# Design review: a nanobody against a translation elongation factor-like protein

The starting design was a 123-residue nanobody (VHH) that sat against its target, a translation elongation factor-like protein, mainly through its CDR3 loop. All structures and binding effects described here came from computation, and none was measured.

Target sequence: MPQLEKVGEVTHYYTRIGVAVVRVTAPLRVGDRIAIKGHTTSFEQTVESMQIEHEAIEEAKPGDLIGLKVVDRVREGDIVYKVVE

Starting design: QVQLQESGGGLVQAGDSLRLSCAASGRTVSSLFMGWFRQAPGKEREFVAASEYDTGSTDSVKGRFTISRNNAKNTVYLQMNSLKPEDTAVYYCVANQFRLNPDQLPADVFDYWGQGTQVTVSS

Computed backbone of the complex, before any changes:
Amino acid sequence: MPQLEKVGEVTHYYTRIGVAVVRVTAPLRVGDRIAIKGHTTSFEQTVESMQIEHEAIEEAKPGDLIGLKVVDRVREGDIVYKVVE
Amino acid sequence: QVQLQESGGGLVQAGDSLRLSCAASGRTVSSLFMGWFRQAPGKEREFVAASEYDTGSTDSVKGRFTISRNNAKNTVYLQMNSLKPEDTAVYYCVANQFRLNPDQLPADVFDYWGQGTQVTVSS
Repeated sequence: MPQLEKVGEVTHYYTRIGVAVVRVTAPLRVGDRIAIKGHTTSFEQTVESMQIEHEAIEEAKPGDLIGLKVVDRVREGDIVYKVVE
Repeated sequence: QVQLQESGGGLVQAGDSLRLSCAASGRTVSSLFMGWFRQAPGKEREFVAASEYDTGSTDSVKGRFTISRNNAKNTVYLQMNSLKPEDTAVYYCVANQFRLNPDQLPADVFDYWGQGTQVTVSS
């Protein structure tokens, strides 16, 4: 049974471009599998794209404020989890 | 998908015991992270217990409530002893396909919820 580990929280969502602003609380990399969950939100995806200040990054660290490309709508306060075996 | 059906709620007196049951279908309880939440009138949903965390209960229920399961019946139980009026709430069986860390578990992480069963404890 795979485990969820909290890696961030959604602070804003740009509807037109499908990008969540995420405050990162644990390491997160392009290629990681994640689940995003909140009152009206529950879906999984692979991390395809992350950015800081319009520059693509491969790894986000605790304390980073990132733009995360998401495949579905998210809301402020939704939690980002990394799926770990 | 997973469906959860609770039973065993009702009206009891302070000091009584009550066992809630949660029958699961769609997946085996051994493949799920199972637990219980409750919601008292005017309060937020509160974590009660989870099957992998025998000590995951809140301070208010510590030592009085025990989670168990019967894999053959695909059922999870909440044994509630020494019931108090403040235990009055709707009790929800919950499930998720992911293992979670043992601290206070947020309600939103659980994908599957039963309908709830009312437990009322009179003084």

Residues are numbered sequentially along each chain, not by an antibody scheme.

One stretch of CDR3 followed the target's N-terminus. Binder Arg99 paired its backbone with those of target Pro2 and Leu4, lay against Met1 and Gln3, and hydrogen-bonded to the Met1 backbone. Beside it, Phe98 nestled among target Pro2, Leu4, Glu44 and Val83, and Leu100 rested on target Leu4. Binder Gln97 and Asn101 hydrogen-bonded to target Glu44 and Gln3, respectively.

Further along the loop, Asp108 met target Gly38 and His39, and Val109 lay against target Lys37 and Tyr81. Binder Asp111 formed a salt bridge with that lysine and a hydrogen bond with target Ser42. Each mutant was built on the running best and compared with it.

## F98N

The predicted effect of F98N on binding was strongly negative. The phenylalanine in CDR3 had touched target Pro2, Leu4, Glu44 and Val83, whereas the asparagine mutant could not be placed reliably on the target. Asparagine is smaller and polar, so it probably could not cover this largely nonpolar patch. The starting design remained the running best.

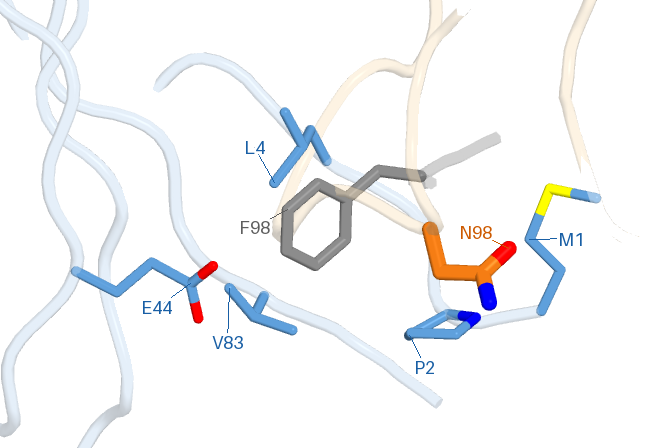
F98N laid onto the earlier design's pose, with the old side chain in gray, the new one in orange, and target Met1, Pro2, Leu4, Glu44 and Val83 in blue. The close-ups each come from a single predicted structure, whose polar contacts are dashed; the text goes by what most predictions agree on, which may be fewer bonds.

## D108S

D108S made essentially no difference to predicted binding. Asp108 in CDR3 had lain against target Gly38 and His39, hydrogen-bonding to both the backbone and the side chain of the histidine. Serine kept only the Gly38 contact. Those hydrogen bonds apparently added little, as can happen when water is an equally good partner. The replacement was not kept.

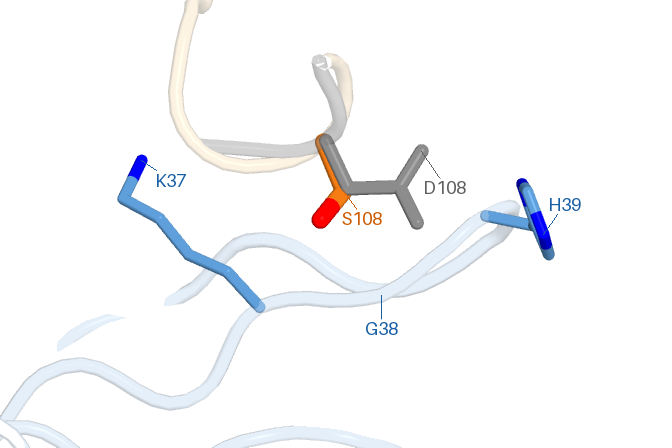
D108S beside target Lys37, Gly38 and His39.

## Q104D

With Q104D, binding would probably be improved, according to the prediction. Neither the glutamine nor the aspartate held a steady contact with the target from this CDR3 position, so direct contacts did not explain the gain. A shorter, negatively charged side chain may have influenced the shape of the loop. This mutant became the running best.

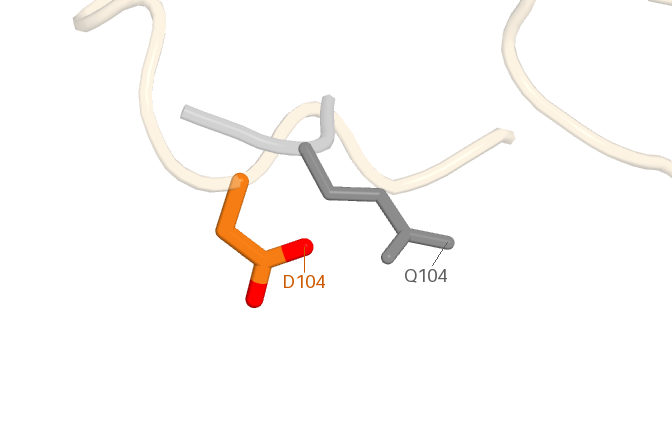
Q104D, with no target residue near enough to be drawn.

## P106R

P106R registered as favorable for computed binding. The CDR3 proline had only grazed target Tyr81, and the arginine just brushed Ile79 and Tyr81. The clearer changes were elsewhere: binder Asn101 gained a hydrogen bond to target Glu5, and binder Asp104 settled against Tyr81. Proline restricts the backbone, so its removal may have let the loop seat itself better, although the new charge could also have contributed. The running best now carried Q104D/P106R.

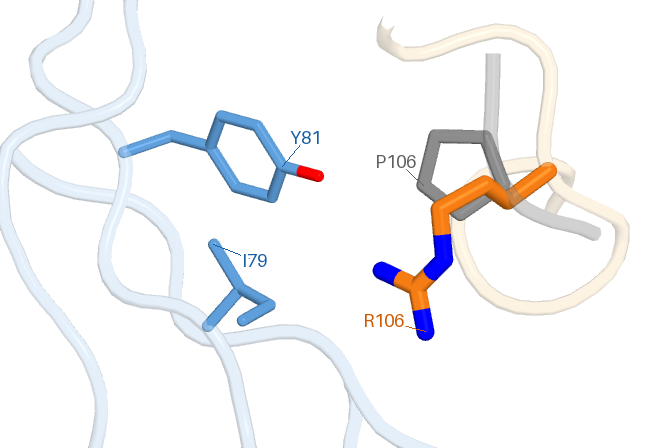
P106R near target Ile79 and Tyr81.

## F98W

F98W left the nanobody a much weaker binder in the prediction. Tryptophan kept the contacts with target Pro2, Leu4 and Glu44, but lost Val83 and reached Lys37 instead. The larger ring system probably could not sit where the phenyl ring had, which suggested that shape mattered here as well as hydrophobicity. Phe98 was retained.

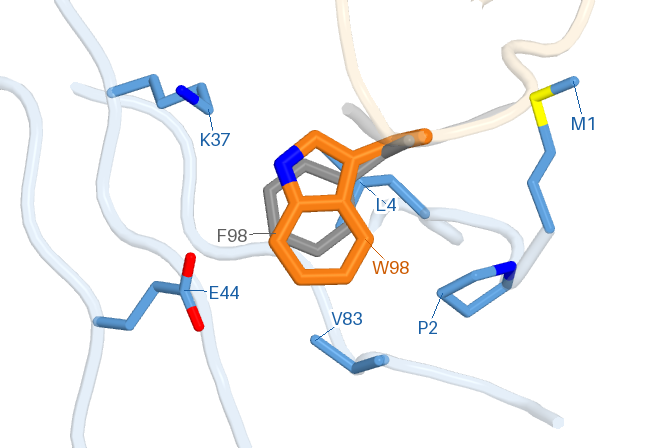
F98W among target Met1, Pro2, Leu4, Lys37, Glu44 and Val83.

## L100E

For L100E, predicted affinity was sharply down. Leu100 in CDR3 had made a nonpolar contact with target Leu4, and no dependable bound arrangement emerged with glutamate. Pressing a carboxylate against leucine would strip away water without supplying a polar partner, a plausible reason for the loss. The running best stayed at Q104D/P106R.

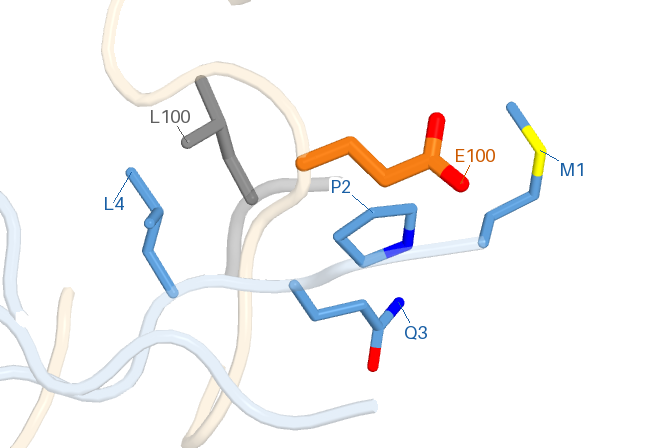
L100E alongside target Met1, Pro2, Gln3 and Leu4.

## S30T

The computed effect of S30T on binding was roughly neutral. This CDR1 position had only a glancing contact with target Met1, whether it held serine or threonine. Threonine keeps the hydroxyl and adds a methyl group, which apparently found little to do at the edge of the interface. The replacement was not carried forward.

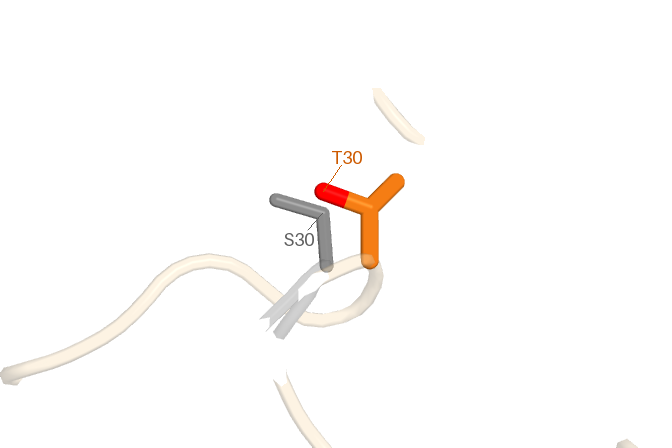
S30T, with no target residue within drawing distance.

## D104Q

D104Q made predicted binding much weaker. It restored the original CDR3 glutamine, now in the presence of Arg106. Where the aspartate had leaned on target Tyr81, glutamine hydrogen-bonded to target Gln3 and the Leu4 backbone. Binder Phe98 and Val109 both picked up contact with target Lys37, while binder Asn101 lost its hydrogen bond to Glu5.

These scattered changes suggested that the loop had shifted into a less favorable arrangement despite its new hydrogen bonds. Aspartate had now outperformed glutamine with either proline or arginine at position 106, and it stayed.

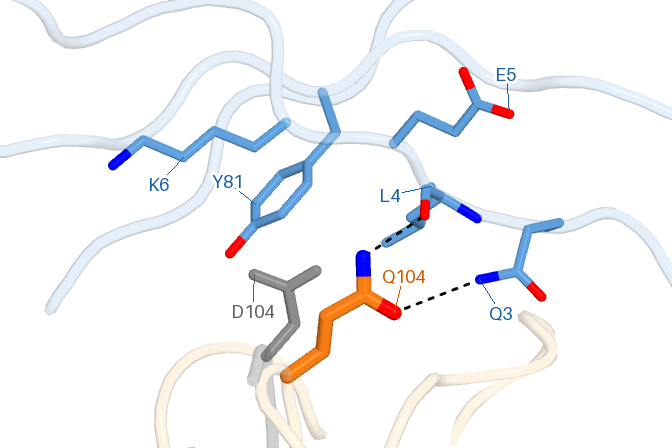
D104Q with target Gln3, Leu4, Glu5, Lys6 and Tyr81.

## V109W

With V109W, binding would be expected to suffer severely. In the running best, Val109 in CDR3 rested against target Tyr81, but the tryptophan mutant had no convincing placement on the target. The compact valine probably suited a space too tight for an indole ring, and it was retained.

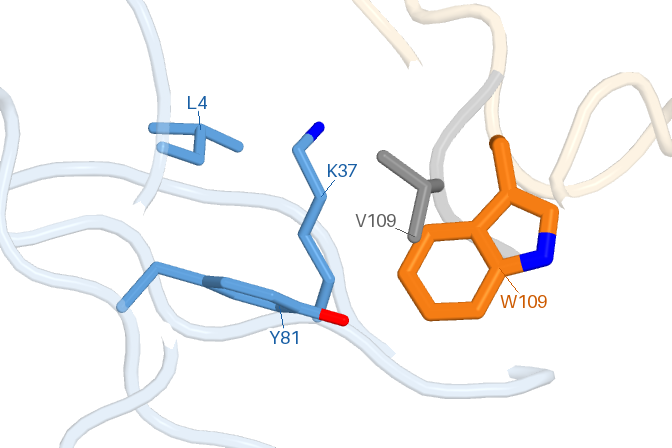
V109W near target Leu4, Lys37 and Tyr81.

## N96V

N96V came out as favorable for predicted binding. Near the start of CDR3, the asparagine had lightly touched target Leu4 and Lys37, and the valine was similarly marginal against Met1 and Lys37. Elsewhere, binder Arg99 gained a hydrogen bond to target Gln3, and the backbone of binder Val109 gained one to Lys37. Binder Gln97 lost its bond to target Glu44.

Valine is branched close to the backbone and favors extended conformations, so it may have helped by positioning the loop. The running best became N96V/Q104D/P106R.

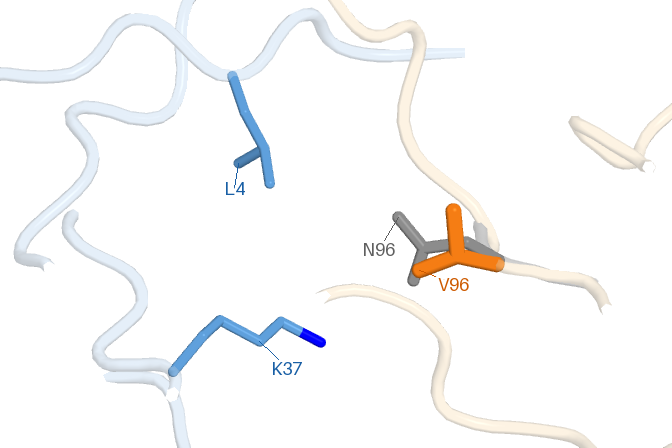
N96V near target Leu4 and Lys37.

## L32R

L32R left the design a far weaker binder as modelled. Leu32 in CDR1 had only skimmed target Met1, yet the arginine mutant yielded no trustworthy complex. So slight a contact did not explain the size of the loss. The leucine may have supported the nanobody's own loops in a way that a long, charged side chain could not. It was kept.

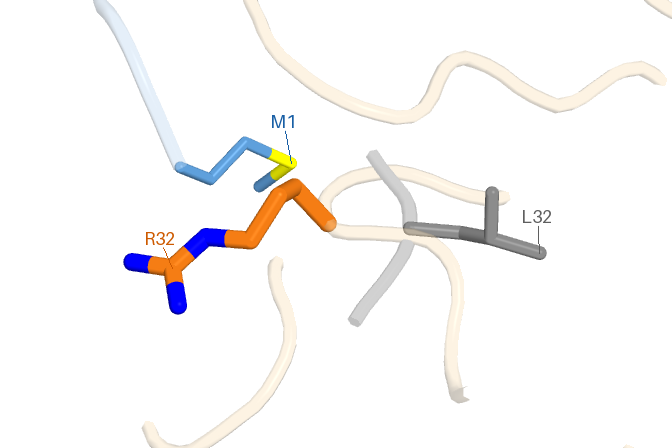
L32R laid onto the earlier design's pose, near target Met1.

## F98Y

For F98Y, computed affinity fell steeply. Phenylalanine had fitted against target Pro2, Leu4, Glu44 and Val83, while the tyrosine mutant's position on the target was uncertain. Tyrosine differs only by a hydroxyl at the ring tip, so the site probably lacked either room or a suitable hydrogen-bond partner for it. The running best was unchanged.

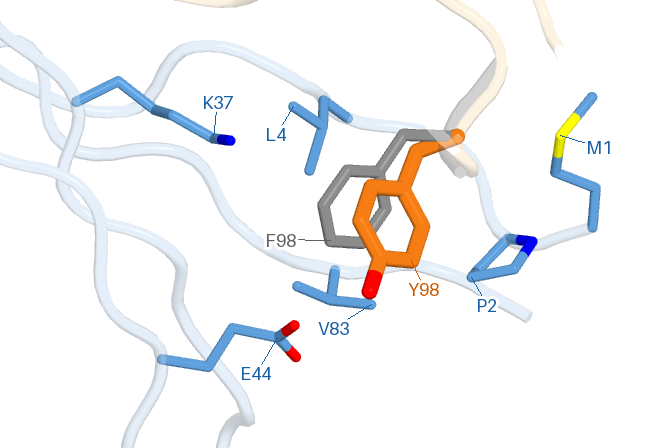
F98Y laid onto the earlier design's pose, among target Met1, Pro2, Leu4, Lys37, Glu44 and Val83.

## D111Y

The effect of D111Y on modelled binding was strongly negative. Asp111 in CDR3 had formed a salt bridge with target Lys37 and a hydrogen bond with Ser42, whereas tyrosine merely lay against Ser42. The hydrogen bonds from binder Arg99 to target Gln3 and from the binder Val109 backbone to Lys37 also disappeared. The carboxylate probably both complemented the lysine's charge and steadied this end of the loop. Asp111 stayed.

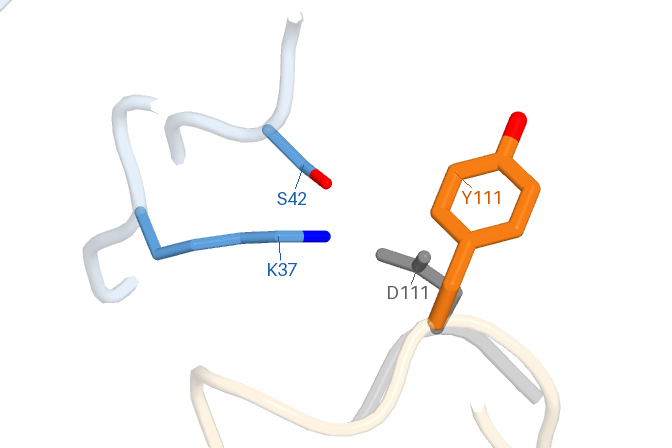
D111Y beside target Lys37 and Ser42.

## F98L

F98L made computed binding far weaker. In place of phenylalanine's fit against target Pro2, Leu4, Glu44 and Val83, leucine gave no well-defined complex. Leucine is nonpolar but smaller and lacks a flat ring, so hydrophobic character alone appeared insufficient. The replacement was dropped.

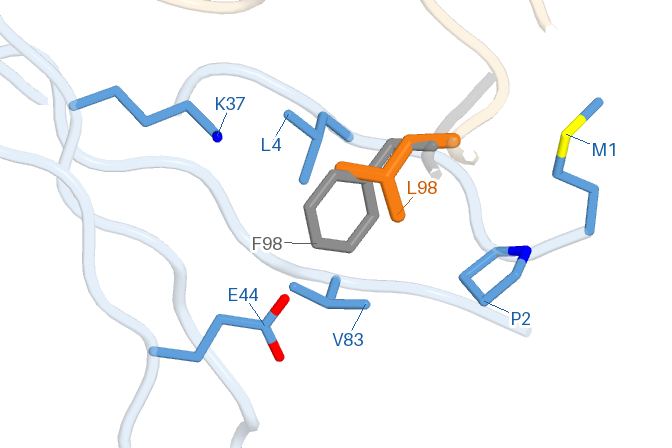
F98L among target Met1, Pro2, Leu4, Lys37, Glu44 and Val83.

## F98W in the Val96 background

Made on the running best that now included Val96, F98W was again predicted to compromise binding badly. Phenylalanine had still contacted target Pro2, Leu4, Glu44 and Val83, and this time the tryptophan mutant could not be positioned with any assurance. The change at binder position 96 had apparently not made room for a larger ring, and Phe98 remained.

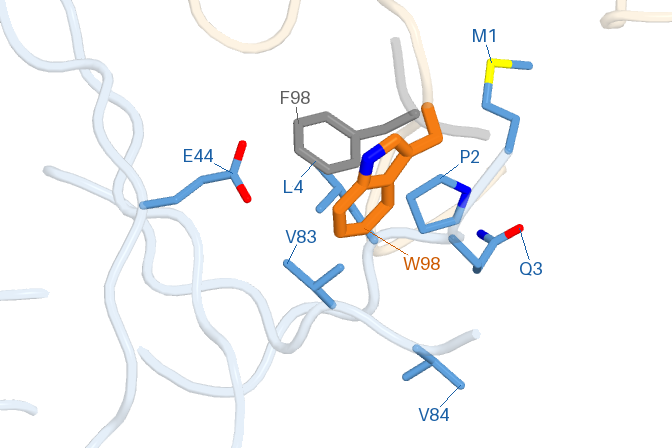
F98W laid onto the earlier design's pose, with target residues including Pro2, Leu4, Glu44 and Val83.

## V96T

V96T registered no appreciable effect on predicted binding. Valine had grazed target Met1 and Lys37, while threonine had no lasting target contact. Binder Arg99 lost its hydrogen bonds to target Gln3 and the Met1 backbone, and the binder Val109 backbone lost its bond to Lys37.

Since the outcome held without them, the hydrogen bonds that had appeared with N96V were unlikely to be the main source of its benefit. The branched shape shared by valine and threonine was a more consistent explanation. Val96 was kept.

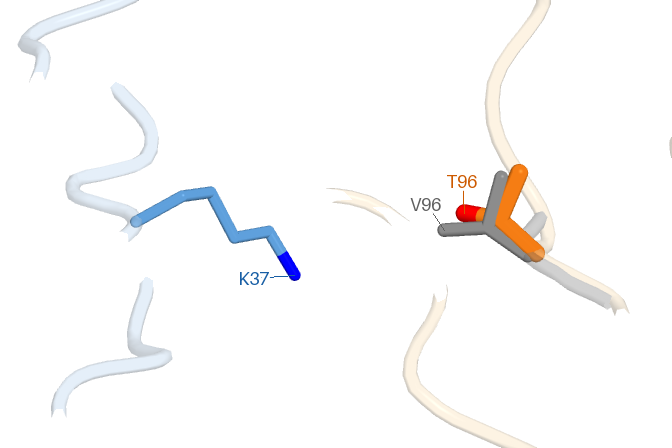
V96T near target Lys37.

## The final design: N96V/Q104D/P106R

The best design overall carried N96V/Q104D/P106R. It was predicted to bind far better than the starting design, and its interface was modelled with confidence. All three replacements lay in CDR3, at positions that had originally made little or no contact with the target.

Final design: QVQLQESGGGLVQAGDSLRLSCAASGRTVSSLFMGWFRQAPGKEREFVAASEYDTGSTDSVKGRFTISRNNAKNTVYLQMNSLKPEDTAVYYCVAVQFRLNPDDLRADVFDYWGQGTQVTVSS

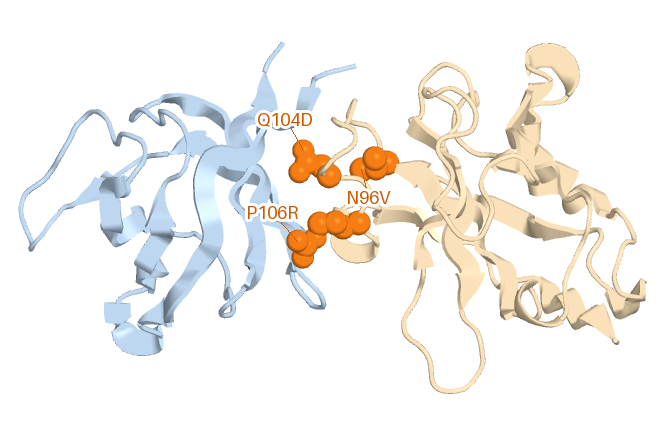
The whole final complex, with the target in pale blue, the binder in pale orange, and the side chains of N96V/Q104D/P106R as orange spheres.

## What this target wants from a binder

The predictions favored a CDR3 that paired its backbone with the target's N-terminus through Arg99 and set closely fitting nonpolar side chains around it. These were phenylalanine at binder position 98 against target Pro2, Leu4, Glu44 and Val83, leucine at 100 against target Leu4, and a compact valine at 109 against target Tyr81. They also favored aspartate at 111, facing target Lys37 and Ser42. Binder Arg99 and Asn101, the latter bonded to target Gln3 and Glu5, were never replaced, so their side-chain needs remained untested.

Around that core, the predictions preferred valine or threonine at binder position 96, aspartate over glutamine at 104, and arginine over proline at 106, probably for their influence on the loop. Threonine at 30 and serine at 108 were tolerated without benefit.

They argued against a smaller, larger or more polar residue at 98, a negative charge at 100, a bulky ring at 109, arginine at 32, and trading the carboxylate at 111 for an aromatic ring. Hydrogen bonds gained or lost were, on their own, a poor guide to predicted binding.